# Reading a nanobody interface on a methyltransferase domain

The target was a Methyltransf_11 domain from Planctomycetia, and the binder was a 112-residue nanobody, numbered sequentially along its chain and not by an antibody scheme.

Target sequence: MVAQLLLNLGGEGEIPGVINQQGQWVLAPGWRCSRDGRTFQDLVNDGHVFIICMNTQLPFPDASVDVVYTNGVPIDRNSLLGPGVQSSEIKRILKSGGLWIADYGAVTWTKP

Starting nanobody: EVQLVESGGGLVQAGGSLRLSCVASGINVKKLNAAWYRQPPGNERDWVATIILQFTFYADSVKGRFTVSRDNAKNTLYLQMNSLEPEDTATYYCWDLTRNIWGQGTLVTVSS

Here is the predicted structure of the unmutated complex.
């Protein structure tokens, strides 16, 4: 059985079994998880998988990811922390038939 | 305290093979999510390959010729490079995607 690649953009460990993507700001000493105040090191030590990359340049080739989650993150606009996630990058990295699941499951888009 | 040290670069004839090593310290390579990048002379760094959990990804230019793997016993990440071409000439870097830590690089020169 081939394992699915599940990516949570701007994730903080709230979804089991995903790779969490974050920007470099989580490495700053003062950064805290919005959910419960844990540090980035605490989240990593708790076993959550993270990658640090720019929202505008996700380190995945075209059509390589099975599912992308976006929950409460800016899309196609800036945030206080920098550029938000670009829908063009989400659409690029998803496999054909892959799912973009937004807003805690309220919206789902299937890539053609 | 995580450190990555690349080695194994050198001069090789076109069509030849070379294996680069990225020795990790301060982290178990089993848990290392990493990428290989290369910087051709006078050019910017180009993405080569990524290993995140059990997933591997390759740039189109190296797909089928290069392979990333882990050696848990030696705490080392490898880049096996086969069927080398002069366009593969570059300094090769390994990069810890979780901690944004780079090695110092190892030079590969492919002669025709």
């Amino acid at each position: 059985m081939v394992a699915q690649l599940l990516l949570n953009l701007g994730g903080e460990g709230e979804i089991p079994g995903v790779i969490n993507q974050q920007g470099q700001w989580v490495l700053a000493p003062g950064w805290r998880c919005s959910r419960d105040g844990r540090t980035f090191q605490d989240l990593v030590n708790d076993g959550h998988v993270f990658i640090i990359c720019m929202n505008t340049q996700l380190p995945f080739p075209d059509a390589s990811v099975d599912v992308v989650y976006t929950n409460g993150v800016p899309i196609d606009r800036n945030s206080l922390l920098g550029p938000g996630v670009q829908s063009s990058e989400i659409k690029r990295i998803l496999k054909s038939g892959g799912l973009w699941i937004a807003d805690y499951g309220a919206v789902t888009w299937t890539k053609p | 305290e995580v450190q990555l040290v690349e080695s194994g670069g050198g001069l090789v004839q076109a069509g030849g093979s070379l294996r680069l090593s990225c020795v990790a310290s301060g982290i178990n390579v089993k848990k290392l999510n990493a990428a290989w990048y290369r910087q051709p002379p006078g050019n910017e760094r180009d993405w080569v390959a990524t290993i995140i959990l059990q997933f591997t990804f390759y740039a189109d230019s190296v797909k089928g010729r290069f392979t990333v793997s882990r050696d848990n016993a030696k705490n080392t990440l490898y880049l096996q490079m086969n069927s080398l071409e002069p366009e593969d000439t570059a300094t090769y870097y390994c990069w810890d995607l979780t901690r944004n830590i780079w090695g110092q690089g190892t030079l590969v020169t492919v002669s025709s």

All structures and changes in binding described here were predicted, not measured.

In the starting design, the nanobody's CDR2 lay across a largely hydrophobic surface. Its Ile52 met target Ile19, Ile51 and Phe60, its Leu53 met Ile19 and Val49, and its Phe55 covered Ala3, Gln4 and Leu5. Binder Phe57 and framework Trp47 lay at the target loop around Pro61. In CDR3, Leu97 and Thr98 hydrogen-bonded to the backbone of the target strand running from Phe50 to Ile52.

Each round made one substitution in the parent, meaning the best design up to that point, and was compared with it.

## Round 1

Binder phenylalanine 57, which rested against target Leu5, Phe60, Pro61 and Ser64, was changed to glutamine. The variant was predicted to bind less strongly than the parent, which was kept.

No reliable pose emerged, so the new contacts could not be read. A polar amide was probably a poor replacement for a ring on this mostly nonpolar patch.

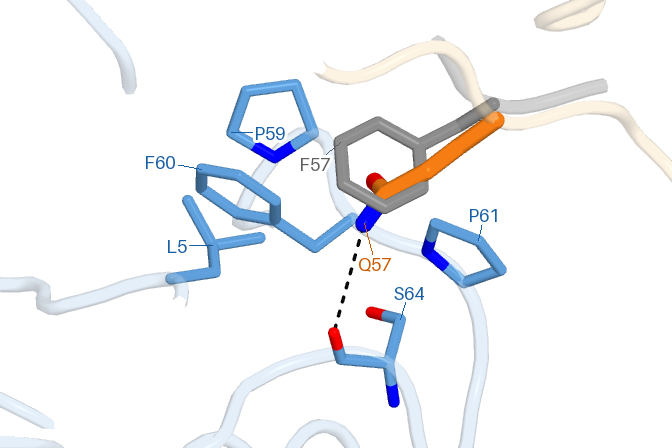
Phenylalanine 57 to glutamine near target Leu5, Phe60 and Pro61, with the old side chain gray, the new one orange and target residues blue. In every panel, a dashed line is a polar contact in that particular model; the text goes by what most predictions agree on, which may be fewer bonds.

## Round 2

In CDR3, tryptophan 95, which only grazed target Ile52, became valine. Predicted binding improved greatly, and this variant became the parent.

Val95 made no consistent contact with the target. Elsewhere, however, binder Trp47 gained packing against target Pro59 and Phe60, and binder Thr50 gained a hydrogen bond to the Pro59 backbone. Removing the bulky indole may have let this face of the nanobody settle closer to the target loop.

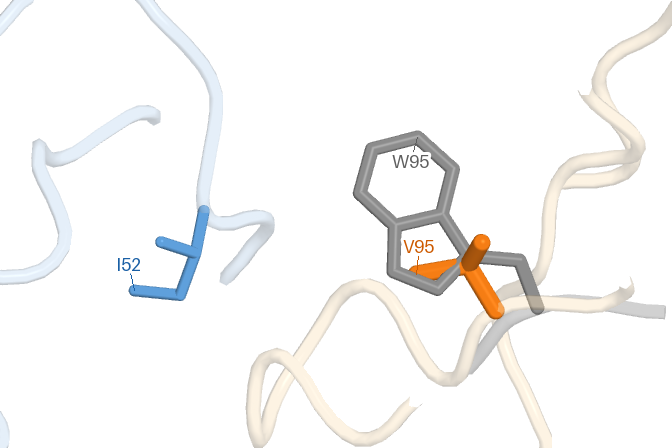
Tryptophan 95 to valine, shown with target Ile52.

## Round 3

Binder phenylalanine 57, still against target Leu5, Phe60, Pro61 and Ser64, was changed to leucine. Predicted affinity rose sharply, and the substitution joined Val95 in the parent.

Leu57 kept Phe60 and Pro61 but gave up Leu5 and Ser64. A smaller, still hydrophobic side chain may have fitted the loop more comfortably, a reminder that touching more residues need not mean fitting better.

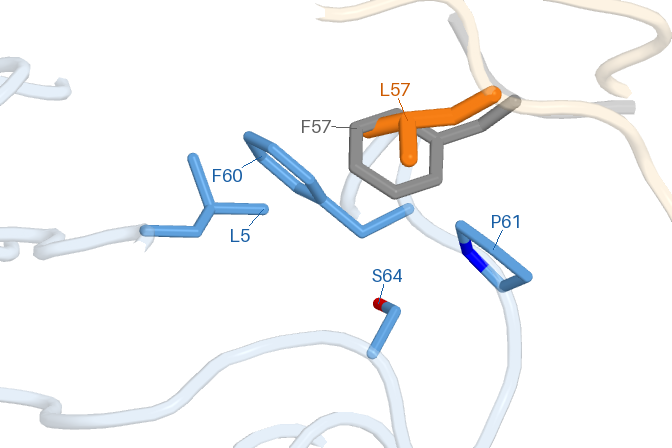
Phenylalanine 57 to leucine, shown with target Leu5, Phe60, Pro61 and Ser64.

## Round 4

In CDR2, phenylalanine 55, which in this parent leaned on target Leu5, became serine. Modelled recognition of the target was poorer, and the parent stood.

Ser55 hardly reached Leu5, and binder Ile52 lost its contact with target Ile51. The ring probably both covered Leu5 and helped position the rest of CDR2, which a small hydroxyl side chain could not do.

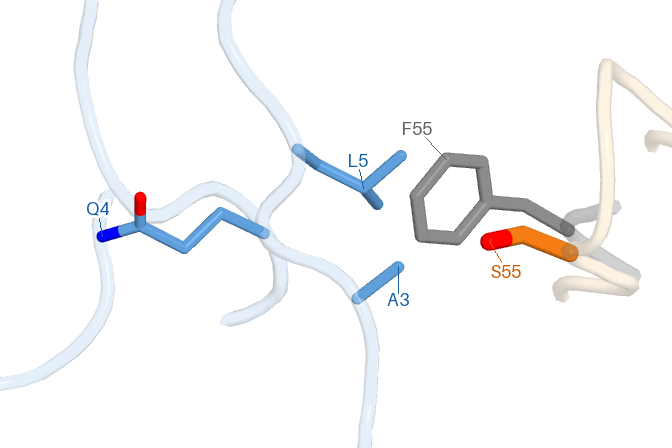
Phenylalanine 55 to serine, shown with target Ala3, Gln4 and Leu5.

## Round 5

Binder leucine 57, seated against target Phe60 and Pro61, was replaced by its isomer, isoleucine. The predicted outcome was a large loss, so leucine stayed.

Ile57 held both partners and added Leu5. Binder Thr98 gained target Phe40, and binder Asp60 no longer sat near the like charge of target Asp62, but binder Leu53 lost target Ile19. These mixed changes do not readily explain so large a loss. Branching next to the backbone may have shifted CDR2.

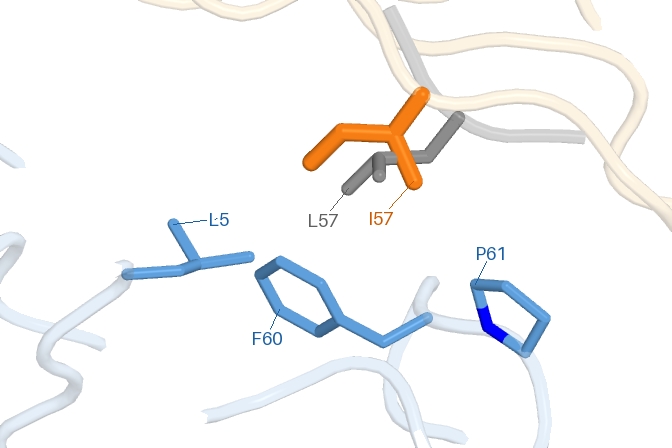
Leucine 57 to isoleucine, shown with target Leu5, Phe60 and Pro61.

## Round 6

In CDR2, leucine 53, which bridged target Ile19 and Val49, became phenylalanine. The variant was predicted to bind far less strongly than the parent and was dropped.

Phe53 retained Val49 but lost Ile19. A flat, rigid ring apparently could not fit against both of these branched strand residues as leucine had.

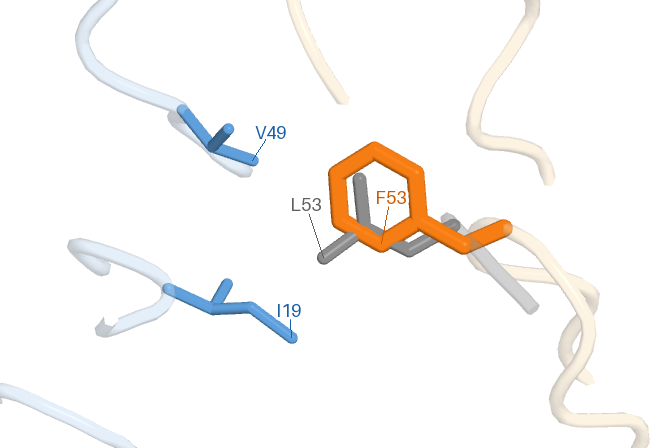
Leucine 53 to phenylalanine, shown with target Ile19 and Val49.

## Round 7

Binder leucine 57, in contact with target Phe60 and Pro61, was changed to glutamate. Computed binding weakened, and the parent was retained.

Glu57 kept Pro61 but lost Phe60. Its methylene groups could still lie against the proline, while its carboxylate was presumably ill suited to the aromatic surface.

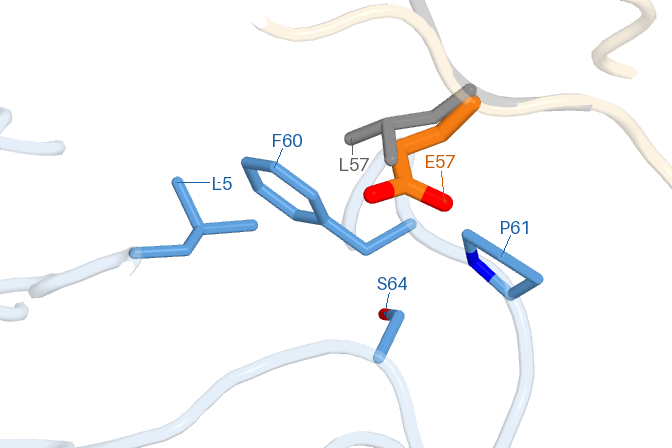
Leucine 57 to glutamate, shown with target Leu5, Phe60, Pro61 and Ser64.

## Round 8

Tyrosine was next tried in place of binder leucine 57, the partner of target Phe60 and Pro61. Predicted affinity fell steeply, leaving leucine in place.

The variant could not be placed on the target with confidence. Since phenylalanine had also done much worse than leucine, an aromatic ring was probably too bulky here.

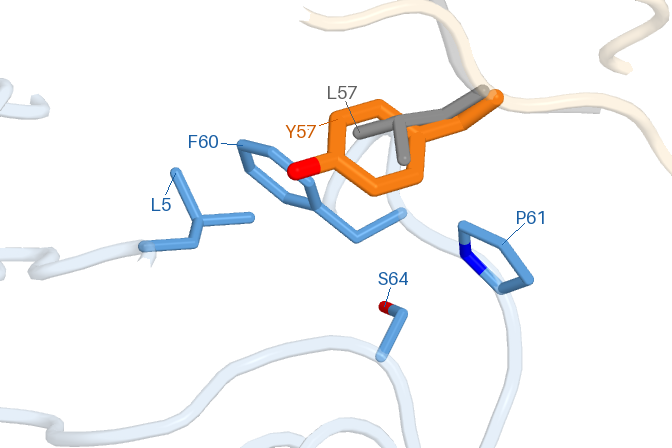
Leucine 57 to tyrosine, shown with target Leu5, Phe60, Pro61 and Ser64.

## Round 9

In CDR3, leucine 97 became valine. The leucine had lain against target Ile51 and shared a backbone-to-backbone hydrogen bond with target Ile52. Modelled recognition remained about the same, and the parent was kept.

Val97 preserved both interactions, and binder Ile52 picked up target Val49. A main-chain hydrogen bond does not require a particular side chain, and the shorter valine still reached Ile51, which likely explains the tolerance.

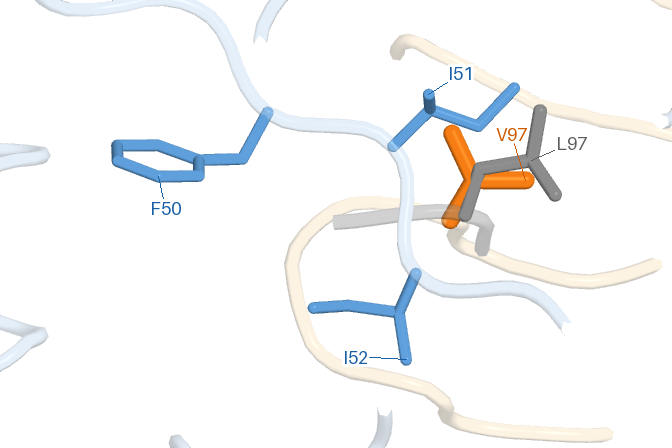
Leucine 97 to valine, shown with target Phe50, Ile51 and Ile52.

## Round 10

In CDR3, threonine 98, hydrogen-bonded to the backbone of target Phe50, was changed to tyrosine. The predicted result was a large loss, and threonine stayed.

No dependable pose was obtained. Tyrosine also has a hydroxyl, but carries it at the far end of a ring, probably too far out to reproduce threonine's close approach to the strand.

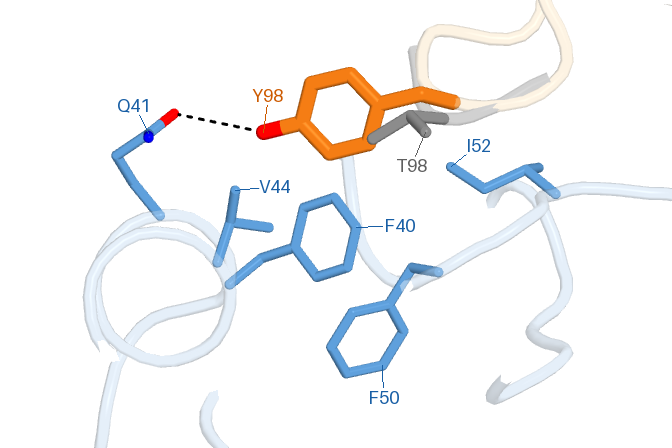
Threonine 98 to tyrosine, shown with target Phe40, Gln41, Val44, Phe50 and Ile52.

## Round 11

Binder threonine 98, with its hydrogen bond to the target Phe50 backbone, then became isoleucine. This variant was expected to bind far less strongly than the parent and was set aside.

Ile98 only brushed target Leu27, Phe40, Phe50 and Ile52. The hydrogen bond from this position vanished, and a new one from binder Asn33 to the Phe50 backbone did not make up the difference. Isoleucine shares threonine's branching, so the result suggested a need for a small side chain with a well-placed hydroxyl.

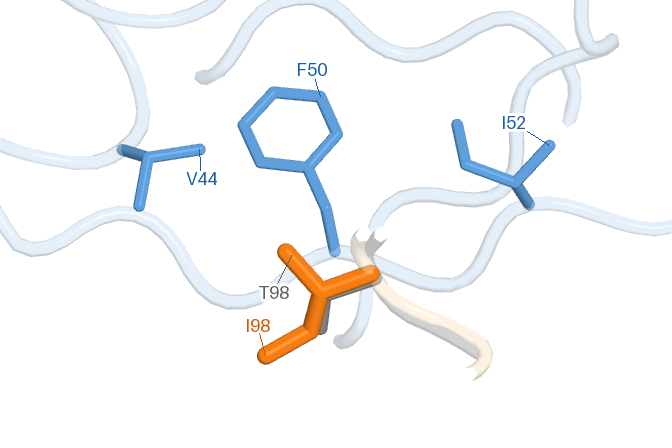
Threonine 98 to isoleucine, shown with target Val44, Phe50 and Ile52.

## Round 12

Binder phenylalanine 55, resting on target Leu5, was changed to aspartate. Predicted binding weakened greatly, and the parent stood.

Asp55 made only marginal contact with Leu5. Like serine, it removed the hydrophobic cover, and holding a charge on a short side chain beside leucine may have added a further cost.

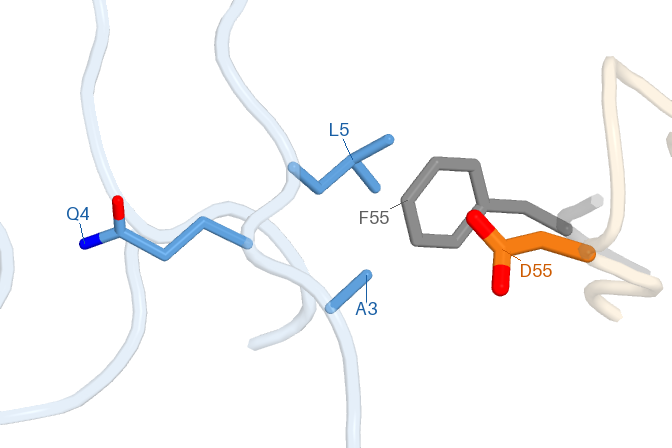
Phenylalanine 55 to aspartate, shown with target Ala3, Gln4 and Leu5.

## Round 13

In CDR3, asparagine 100 became glycine. The asparagine had hydrogen-bonded to target Gln24 and lain against target Ile52. Computed affinity fell sharply, so asparagine was kept.

Gly100 scarcely touched either residue. Losing the side chain removed the hydrogen bond and the packing together, and glycine may also have loosened the loop. This substitution could not separate those effects.

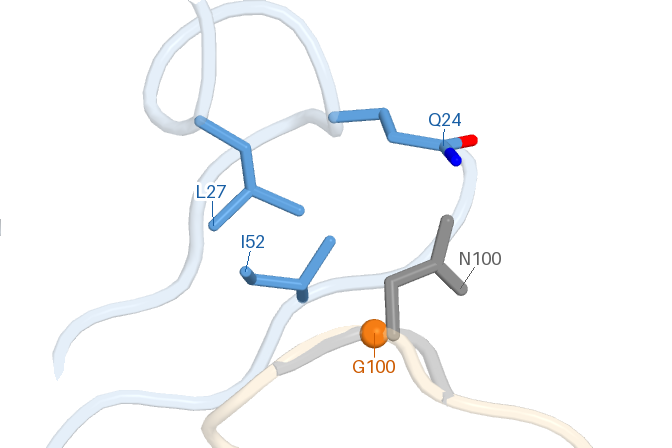
Asparagine 100 to glycine, shown with target Gln24, Leu27 and Ile52.

## Round 14

In CDR3, arginine 99, in light contact with target Leu27 and Ile52, became isoleucine. Predicted recognition was poorer, and the parent was unchanged.

Ile99 touched the same residues just as lightly, so the extra hydrophobicity bought no packing. The contacts did not explain the decline.

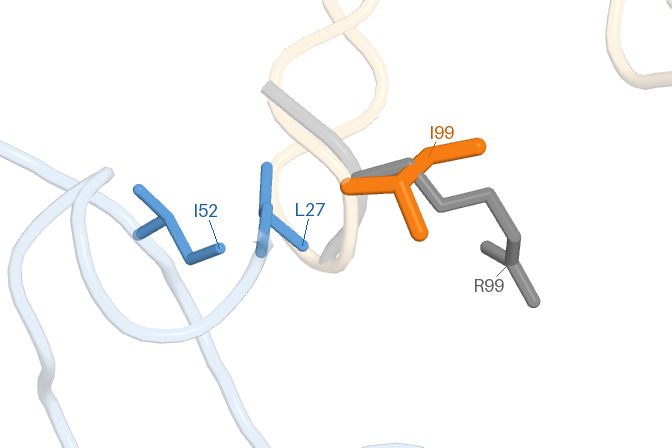
Arginine 99 to isoleucine, shown with target Leu27 and Ile52.

## Round 15

Binder phenylalanine 55, the cover for target Leu5, was changed to glutamate. The modelled outcome was a loss, and phenylalanine stayed.

Glu55 skimmed target Val2, Ala3 and Leu5, and binder Ile52 lost target Ile51, as it had with serine. Glutamate's greater length may have made its charge easier to accommodate than aspartate's, but none of these polar residues replaced the ring's packing.

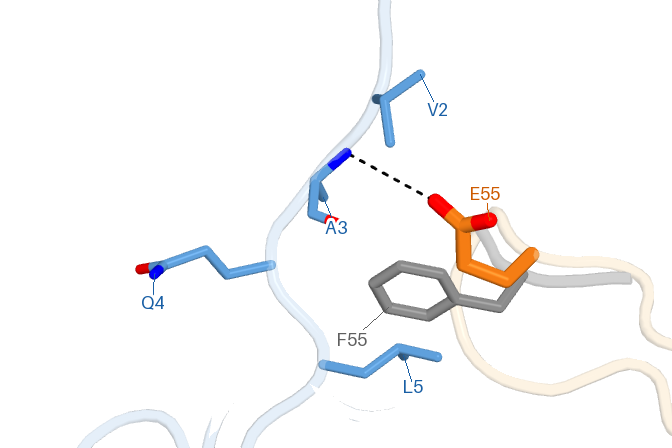
Phenylalanine 55 to glutamate, shown with target Val2, Ala3, Gln4 and Leu5.

## Round 16

In CDR2, threonine 50, hydrogen-bonded to the backbone of target Pro59, became valine. The variant was predicted to bind more strongly and became the parent, with Val95 and Leu57 carried along.

Val50 traded the hydrogen bond for nonpolar contact with Pro59, and framework Asp46 gained a hydrogen bond to target Gln57. Valine has nearly threonine's shape, with a methyl in place of the hydroxyl. Beside a proline ring, that methyl was probably worth more than a hydrogen bond that required giving up water.

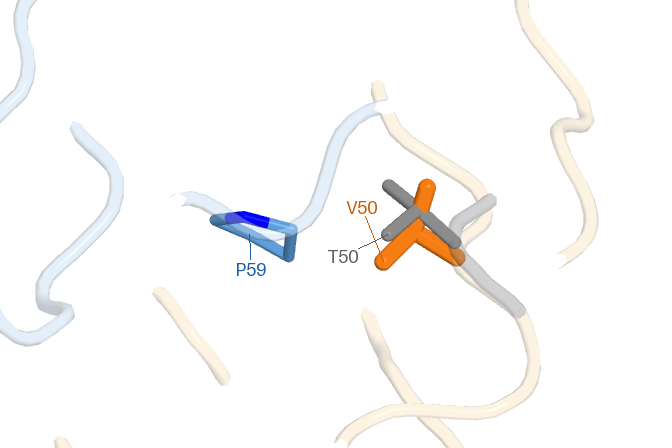
Threonine 50 to valine, shown with target Pro59.

## Round 17

In CDR2, tyrosine 58, which just grazed target Pro61, was changed to glutamine. Predicted binding was essentially unchanged, and the parent was retained.

Gln58 made the same faint contact. The position seemed to lie at the rim of the interface, where either side chain contributed little.

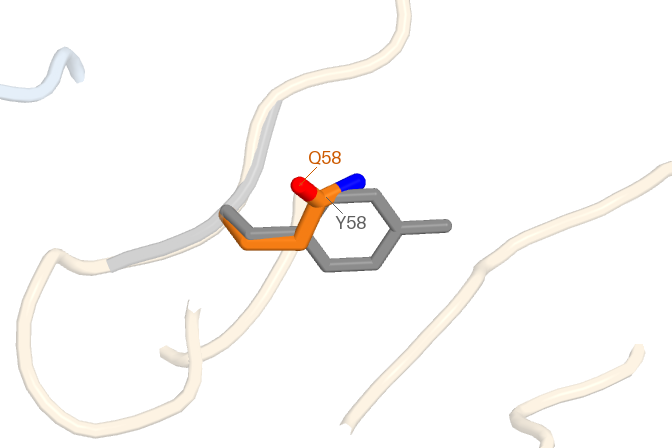
Tyrosine 58 to glutamine, with no target residue near enough to be drawn.

## What the predictions favor

The best design came from round 16 and combined tryptophan 95 to valine, phenylalanine 57 to leucine and threonine 50 to valine. It was predicted to bind far better than the starting nanobody, with a confidently modelled interface.

Final nanobody: EVQLVESGGGLVQAGGSLRLSCVASGINVKKLNAAWYRQPPGNERDWVAVIILQFTLYADSVKGRFTVSRDNAKNTLYLQMNSLEPEDTATYYCVDLTRNIWGQGTLVTVSS

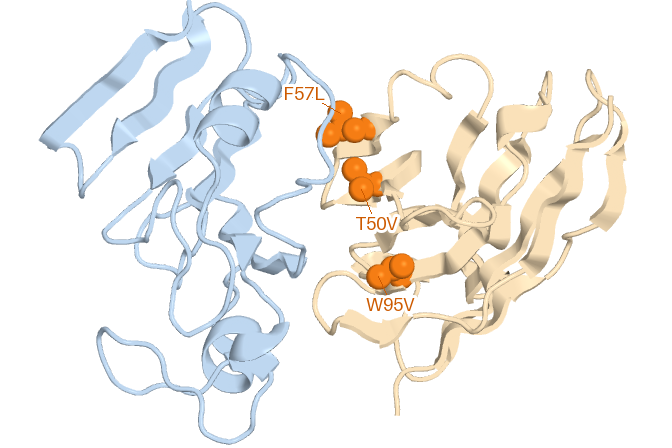
The whole final complex, with the target pale blue, the binder pale orange and the side chains that differ from the start as orange spheres.

Along the target loop from Gln57 to Pro61, the predictions favored closely fitted nonpolar side chains: binder Val50 against Pro59, and leucine at position 57 against Phe60 and Pro61. Framework Trp47 lay along the same loop and hydrogen-bonded to the Leu58 backbone, while binder Arg45 and Asp46 bonded to Gln57, though these framework residues were never varied. Valine in place of the bulky tryptophan at binder position 95 appeared to help this face seat.

On the target's strands, the predictions favored binder Phe55 over Leu5 and binder Leu53 across Ile19 and Val49, with the untested binder Ile52 meeting Ile19, Ile51 and Phe60. In CDR3 they favored leucine or valine at 97, threonine at 98 for the Phe50 backbone, and asparagine at 100 for Gln24 and Ile52. Binder position 58 accepted tyrosine or glutamine.

The choices to avoid, by these predictions, were polar or acidic residues at binder positions 55 and 57, aromatic rings at 53, 57 and 98, isoleucine at 57, 98 and 99, and glycine at 100. Overall, the models favored nonpolar side chains of the right shape around CDR2, together with small polar ones that preserve the hydrogen bonds of CDR3.